Our target is a DUF1353 domain-containing protein from a Lentisphaerota bacterium.

Here is the target's sequence: MATWKYLLDGDLEHWIADEAAPRFSNPWLMIERDGDGTRIRVRAGYAWDGCTGAPDLPGTRQASCLHDAVYQFAEAIGAASGWSVRAVLRWGDQLFRERMQADGAARPVVWLYFLAVRLFGYAFHAAVRRLRAWRNR

And here is the starting design, a minibinder: SEEKDAEEYIKEVEKFKKIFQERMKNLGDSKKSKKVKELLKVFLKQSDKNIEYINLFLEDDPKNKKKMEKVKKEILKLKKEINKKIKEIYKLLQ

Predicted starting complex, target first:
């Protein structure tokens, strides 16, 4: 009985001025070259829970969508791009920070939330993988 | 491999914790700084529990199942505390 806090009603896009990105495409998430940078798109209909373990403060909601999509598909992104899963998660953490900055989140919020995902994100990802493994036995 | 990624992650977190603890020593005594110190101490507790969880995960022993669930419950408790403290700090930013 999983219920999601948020649902995208239109595509969410973000562009970064950095070509170094794990290229990927599936029905929900696209990470592609766009000029001298990278375009990230999460498709309408994608559902997520906002900032897991933290409040949804101004400027953090859309950033958390991008972050959750990268984390959800991190293994597939790694397989398609040749990046390790750890590198993909680190890239997703940077994307999260950059989007919060672009959306005008307060500087202390950006710093604390980025610190949180750098410290805790991999452990959360590993826990989800372990729960899946146990259920599929 | 997952094992290599997890081991490198733990090393990275331990380095980050040292920088973090040093930064806490340099925070002042304002009301906001004291609240940030309290939050950072909870971050340190959660990171220790996350490392404990990962080490149990790396052992990959079915006997650890109950202990991993206990550690997970402790992590969830710390997440709730973090949520509360972030709200308190945000009120001080207003």
């Amino acid at each position: 009985m999983a219920t999601w806090k948020y649902l995208l009603d239109g595509d969410l896009e973000h562009w970064i001025a950095d070509e170094a990105a794990p290229r990927f495409s599936n029905p929900w998430l696209m990470i592609e070259r766009d000029g001298d940078g990278t375009r990230i798109r999460v498709r309408a209909g994608y559902a997520w829970d906002g900032c897991t373990g933290a409040p949804d403060l101004p400027g953090t909601r859309q950033a958390s969508c991008l972050h959750d999509a990268v984390y959800q598909f991190a293994e597939a992104i790694g397989a398609a791009s040749g990046w390790s899963v750890r590198a993909v998660l680190r890239w997703g953490d940077q994307l999260f920070r950059e989007r919060m900055q672009a959306d005008g989140a307060a500087r202390p919020v950006v710093w604390l939330y980025f610190l949180a995902v750098r410290l805790f994100g991999y452990a959360f990802h590993a826990a989800v993988r372990r729960l899946r493994a146990w259920r599929n036995r | 491999s997952e094992e290599k990624d997890a081991e490198e992650y733990i090393k990275e977190v331990e380095k980050f914790k040292k920088i973090f603890q040093e930064r806490m020593k340099n925070l002042g005594d304002s009301k906001k700084s004291k609240k940030v110190k309290e939050l950072l101490k909870v971050f340190l507790k959660q990171s220790d529990k996350n490392i404990e969880y990962i080490n149990l995960f790396l052992e990959d022993d079915p006997k650890n199942k109950k202990k991993m669930e206990k550690v997970k419950k402790e992590i969830l408790k710390l997440k709730k505390e973090i949520n509360k403290k972030i709200k308190e700090i945000y009120k001080l930013l207003q």

Every structure and outcome we discuss is a computed prediction, not a laboratory measurement.

We begin with a double mutant of the binder, E12K and K65D. Glu12, in helix 1, forms salt bridges with the target's Arg86 and Arg118, and Lys65, in helix 3, rests against its Trp134. In the prediction, this pair seems unfavorable to binding. Lys12 puts a positive charge beside Arg118, and Asp65 only grazes target Arg130. Repulsion and lost tryptophan packing could both contribute, and the starting design remains the current lead.

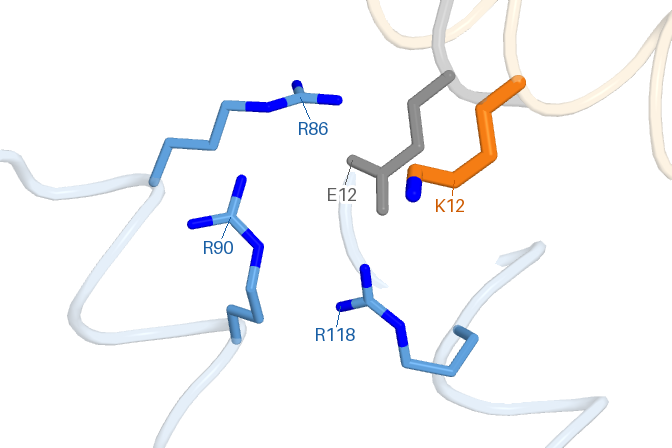
E12K beside target Arg86, Arg90 and Arg118, with the old side chain in gray, the new one in orange and the target's residues in blue. Only one of the repeated predictions is pictured each time, with dashes for its possible hydrogen bonds; the text counts only contacts that most of the models share.

Next come Q46F and Y90K. Gln46, in helix 2, touches target Phe120, while Tyr90, in helix 3, lies across the target's Leu57, Pro58 and Val109. This mutant's predicted affinity is far lower than the current lead's. Phe46 adds target Leu119 to its contacts, but Lys90 keeps only Leu57. A thin, charged chain may cover that nonpolar patch poorly, though we cannot separate the two mutations.

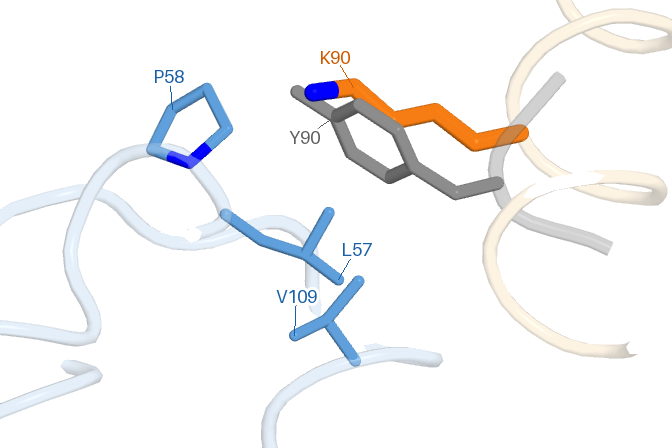
Y90K with target Leu57, Pro58 and Val109.

Now take N50D, in helix 2, where Asn50 sits against target Ala123. So, mutant versus current lead: the mutant is predicted to bind tighter, and we carry it forward. Asp50 still touches Ala123. Elsewhere, binder Glu8 gains a salt bridge to target Arg86, while binder Asp60 loses one to target Arg130. The contacts offer no clear explanation, though added negative charge may suit a target face so rich in arginine.

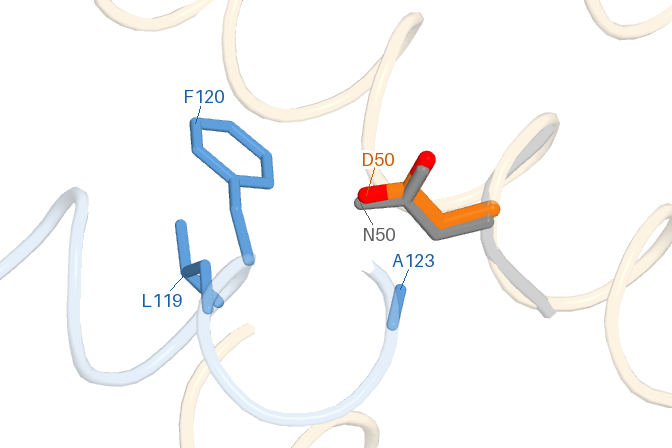
N50D with target Leu119, Phe120 and Ala123.

At the same position, D50F replaces that aspartate next to target Ala123 with an aromatic ring. Introduced into the current lead, it produces a large loss in computed binding. The binder can no longer be placed reliably on the target. Since both asparagine and aspartate fit here, I suspect the ring is too big.

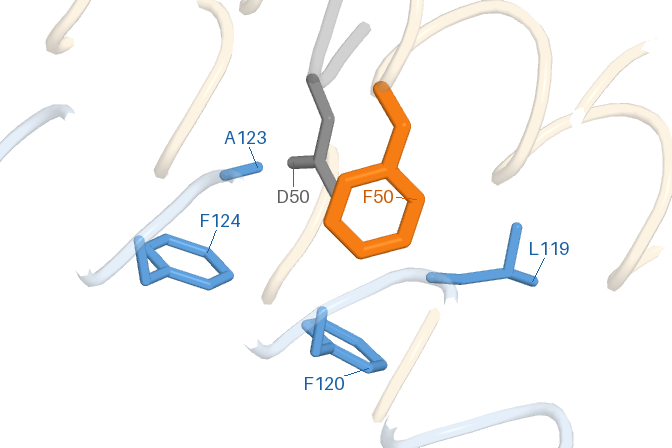
D50F with target Leu119, Phe120, Ala123 and Phe124.

Y90E changes just the tyrosine that covers the target's Leu57, Pro58 and Val109. With it, the binder is expected to rank far below the current lead, and no convincing bound arrangement emerges. Both mutants with a charge at position 90 have now fared badly, which suggests that this patch needs a broad, largely nonpolar partner.

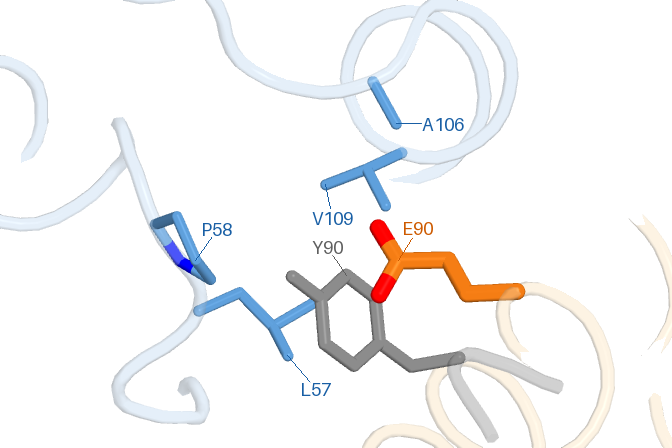
Y90E with target Leu57, Pro58, Ala106 and Val109.

Let's turn to F43M. Phe43, in helix 2, nestles against the target's Ala116, Leu119 and Phe120. In the model, this mutation appears unfavorable to binding. Met43 keeps Ala116 and Phe120 but loses Leu119. Methionine is hydrophobic too, so what is missing is probably the ring's breadth and rigidity.

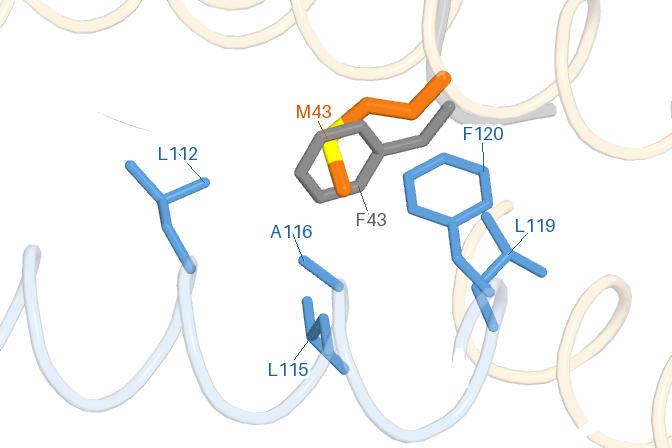
F43M with target Leu112, Leu115, Ala116, Leu119 and Phe120.

In helix 1, V13W replaces a valine that touches target Leu119. The mutant's computed affinity is much lower than that of the current lead. The placement of the binder becomes uncertain, so we have no new contacts to read. Most likely, a space that suits valine cannot hold tryptophan.

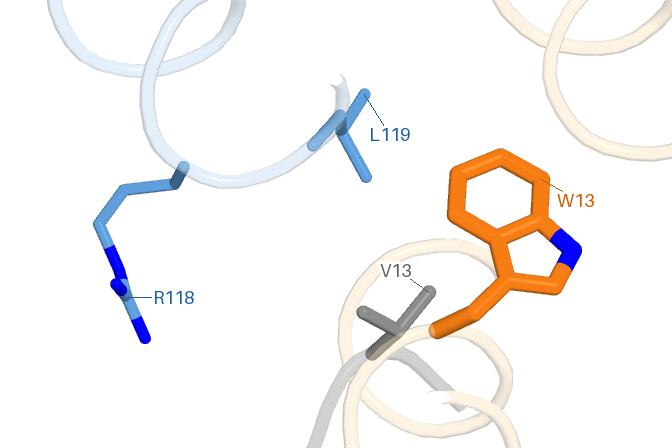
V13W with target Arg118 and Leu119.

Now we combine F43M with K87D. Phe43 contacts target Ala116, Leu119 and Phe120, and Lys87, in helix 3, leans on target Pro55. Set against the current lead, this mutant is predicted to bind far more weakly, and it yields no dependable model of the complex. F43M alone costs less, so K87D apparently adds to the damage, perhaps because aspartate is too short to cover the proline.

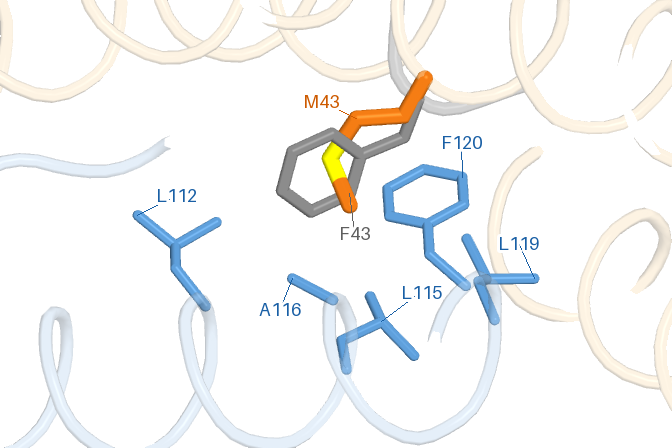
F43M, from its pairing with K87D, among target Leu112, Leu115, Ala116, Leu119 and Phe120.

The next mutant carries F16Y and F57N. Phe16, in helix 1, touches target Arg118, and Phe57, in helix 2, lies against the target's Arg130 and Trp134. Together the mutations produce a gain in predicted binding, and this becomes the current lead. Tyr16 spans target Leu115, Arg118 and Leu119. Asn57 gives up Trp134 but hydrogen-bonds to Arg130, including through the backbone, and binder Asp60 regains its salt bridge to that arginine. Wider packing and better polar pairing are both plausible causes, and neither mutation can take sole credit.

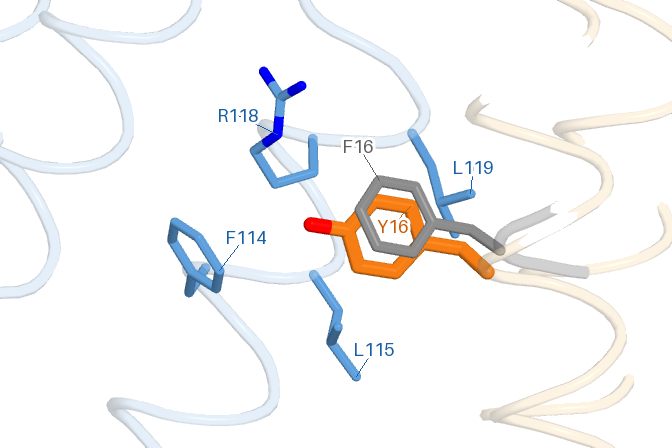
F16Y with target Phe114, Leu115, Arg118 and Leu119.

Consider E8Q with L93F. Glu8, in helix 1, makes a salt bridge with target Arg86, and Leu93, at the end of helix 3, touches target Pro108. With these mutations, the binder is expected to rank well below the current lead. Gln8 stays against Arg86 without the charge pairing, and Phe93 still meets Pro108. Binder Asp50 and Ile54 both lose touch with target Ala123, so the lost charge or the larger ring may be shifting the fit.

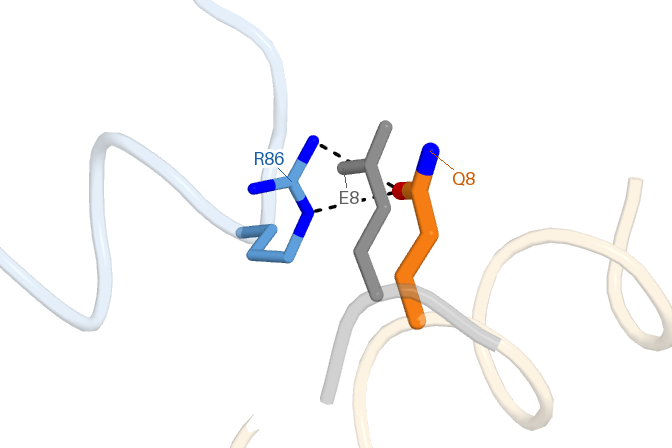
E8Q with target Arg86.

E8K, on its own, reverses the charge of the glutamate paired with target Arg86. Placed in the current lead, it seems unfavorable to modelled binding. Lys8 still lies along Arg86, but two positive charges now sit together. Trading attraction for repulsion is the likely cost.

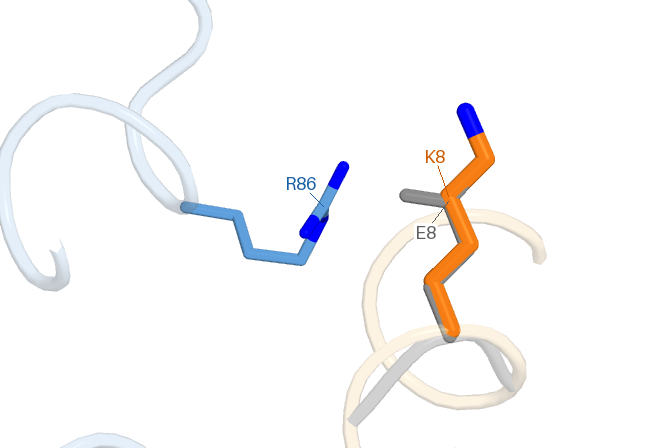
E8K with target Arg86.

Staying in helix 1, we try E2N and E12D. Glu2 pairs with target Arg129, and Glu12 now bridges the target's Arg86, Arg90 and Arg118. The mutant's predicted affinity falls far short of the current lead's. Asn2 finds no lasting partner, and Asp12 holds only Arg118. Aspartate has the same charge as glutamate but is one carbon shorter, so reach seems to matter, although the lost bridge at position 2 may share the blame.

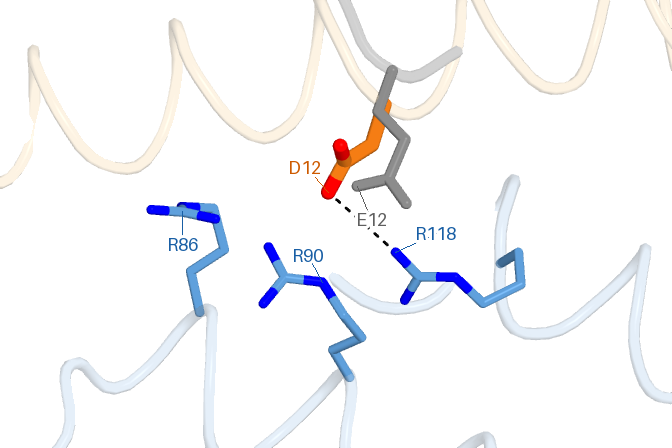
E12D with target Arg86, Arg90 and Arg118.

Further along that helix is F20M, where Phe20 rests on the target's Leu115 and Leu119. So how does it compare? The mutant is predicted to bind tighter, and it takes over as the current lead. Met20 touches the same leucines, while binder Asp5 gains a hydrogen bond to the backbone of target Arg86 and binder Met68 reaches target Arg130. The local contacts don't explain the gain, but a flexible side chain may let the helices settle more comfortably.

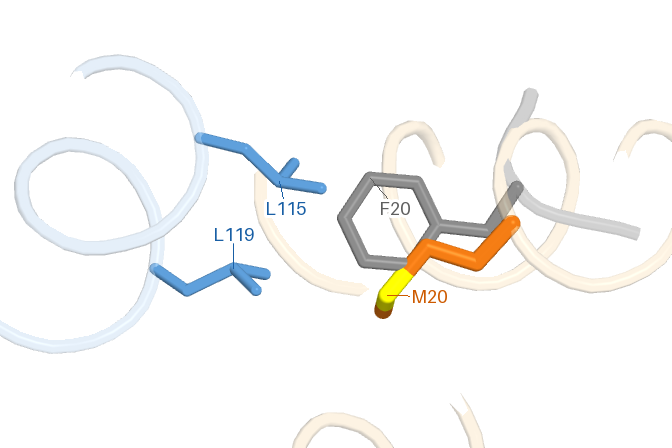
F20M with target Leu115 and Leu119.

Y53M puts methionine in place of a helix 2 tyrosine that covers target Ala127. Introduced into the current lead, it produces a loss in computed binding. Met53 still touches Ala127, but helix 1 contacts rearrange: binder Glu2 switches from target Arg129 to Arg130, and binder Asp5 loses its hydrogen bond to target Arg86. Perhaps the flat ring helps set how the binder sits.

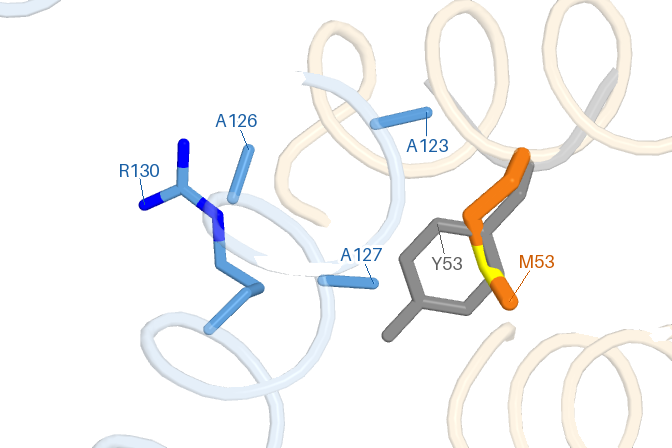
Y53M with target Ala123, Ala126, Ala127 and Arg130.

Now for Y9R, in helix 1. Tyr9 packs against the target's Leu119 and Tyr122 and hydrogen-bonds to the backbone of Leu119. With this mutation, the binder is expected to rank below the current lead. Arg9 retains only Tyr122, and binder Glu2 and Asp5 let go of target Arg129 and Arg86, respectively. Tyrosine probably suits this spot because it offers both a ring and a well-placed hydroxyl, without adding positive charge.

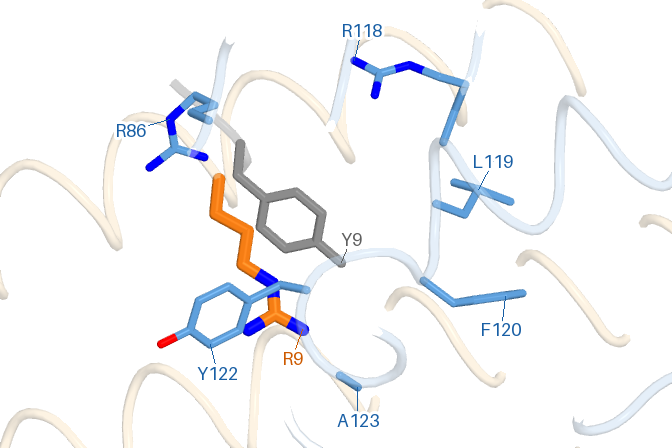
Y9R with target Arg86, Arg118, Leu119, Phe120, Tyr122 and Ala123.

In helix 3, N83L changes an asparagine that touches Ala54 in a target loop. The prediction suggests that it is unfavorable to binding. Yet Leu83 contacts both Ala54 and target Pro55, and binder Asp60 gains a salt bridge to target Arg137. These contacts don't account for the loss, a reminder that touching more of the target need not make a better design.

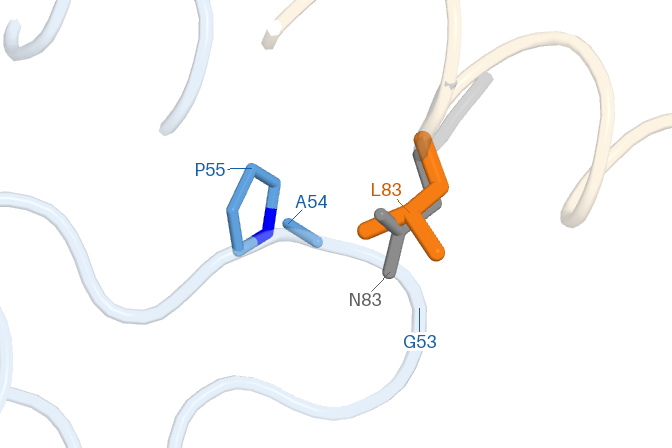
N83L with target Gly53, Ala54 and Pro55.

We return to E8Q, this time with N57K. In the current lead, Glu8 lies against target Arg86, and Asn57 hydrogen-bonds to target Arg130. The mutant's modelled affinity is lower. Gln8 stays on Arg86, but Lys57 has no stable partner, and binder Glu2 and Asp5 again lose their arginine contacts. Lysine's side chain cannot accept a hydrogen bond from arginine and would tend to repel it, though E8Q may contribute as well.

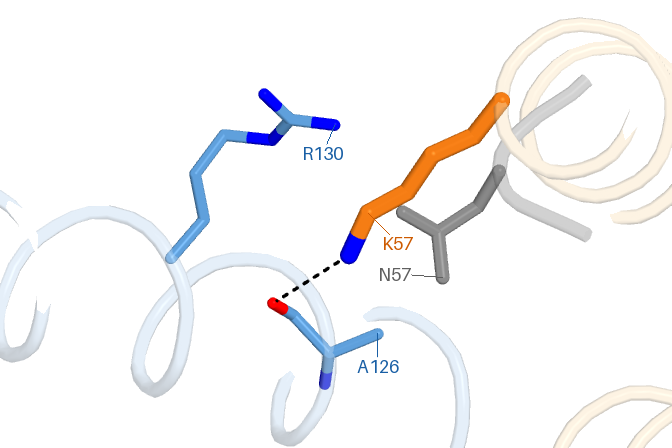
N57K with target Ala126 and Arg130.

Next we pair Y16F with F43M. Tyr16 touches the target's Leu115, Arg118 and Leu119, and Phe43 touches its Leu115, Ala116, Leu119 and Phe120. Against the current lead, this mutant is predicted to bind much more weakly. Phe16 keeps the same neighbors, whereas Met43 picks up target Leu112 and loses Ala116 and Leu119. Every mutant with Met43 has now fallen behind. The drop exceeds that of F43M alone in an earlier lead, so the hydroxyl of Tyr16 may matter too.

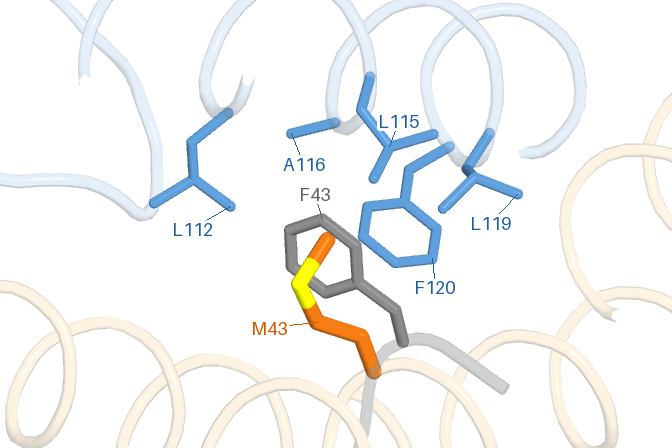
F43M, from its pairing with Y16F, among target Leu112, Leu115, Ala116, Leu119 and Phe120.

L40I swaps a helix 2 leucine, which rests on target Trp111, for its isomer. In the current lead, this produces a large loss in predicted binding. Ile40 only just reaches the tryptophan, and binder Asp5 and Met68 lose the contacts they gained with F20M. Isoleucine branches closer to the backbone, which probably leaves less of it facing the ring and may suit the helix less well.

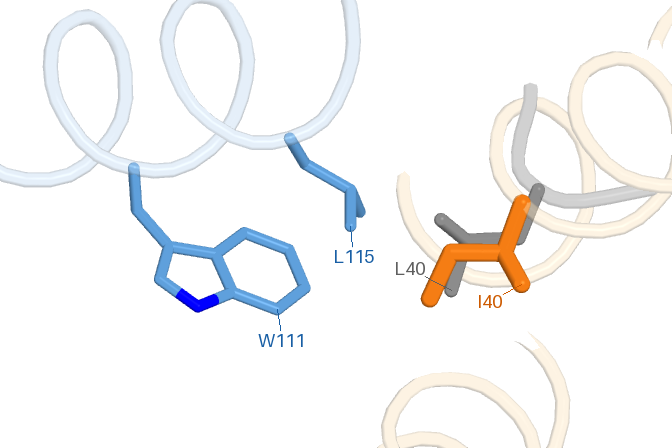
L40I with target Trp111 and Leu115.

The best design overall is therefore the one carrying N50D, F16Y, F57N and F20M. It is predicted to bind far better than the starting design, and its interface is modelled with confidence.

Here is its sequence: SEEKDAEEYIKEVEKYKKIMQERMKNLGDSKKSKKVKELLKVFLKQSDKDIEYINLNLEDDPKNKKKMEKVKKEILKLKKEINKKIKEIYKLLQ

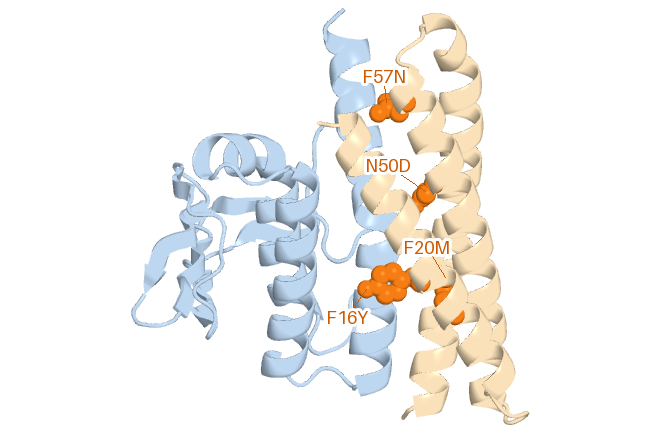
The whole final complex, with the target in pale blue, the binder in pale orange and the side chains that differ from the start as orange spheres.

So what does this target want? The predictions favor closely fitted nonpolar packing along its helical surface from Trp111 to Ala127. On the binder, that means leucine at 40 against the target's Trp111, phenylalanine at 43 over its Leu119 and Phe120, and flexible methionine at 20. Small side chains do best at 13 and 50, namely valine and aspartate. Tyrosine is favored at 9, at 53 and at 90, where it covers the target's Leu57, Pro58 and Val109.

Around that core, the predictions favor acidic and polar partners for the target's arginines: glutamate at 8 and 12 for the cluster of Arg86, Arg90 and Arg118, and glutamate at 2 for Arg129. Asparagine at 57, facing target Arg130, and tyrosine at 16 are supported as a pair.

They disfavor positive charges beside those arginines, bulky rings at 13 or 50, a charge at 90 and leucine at 83. And even conservative swaps deserve caution, because at 40 and 43 the shape of the side chain appears to matter as much as its hydrophobicity.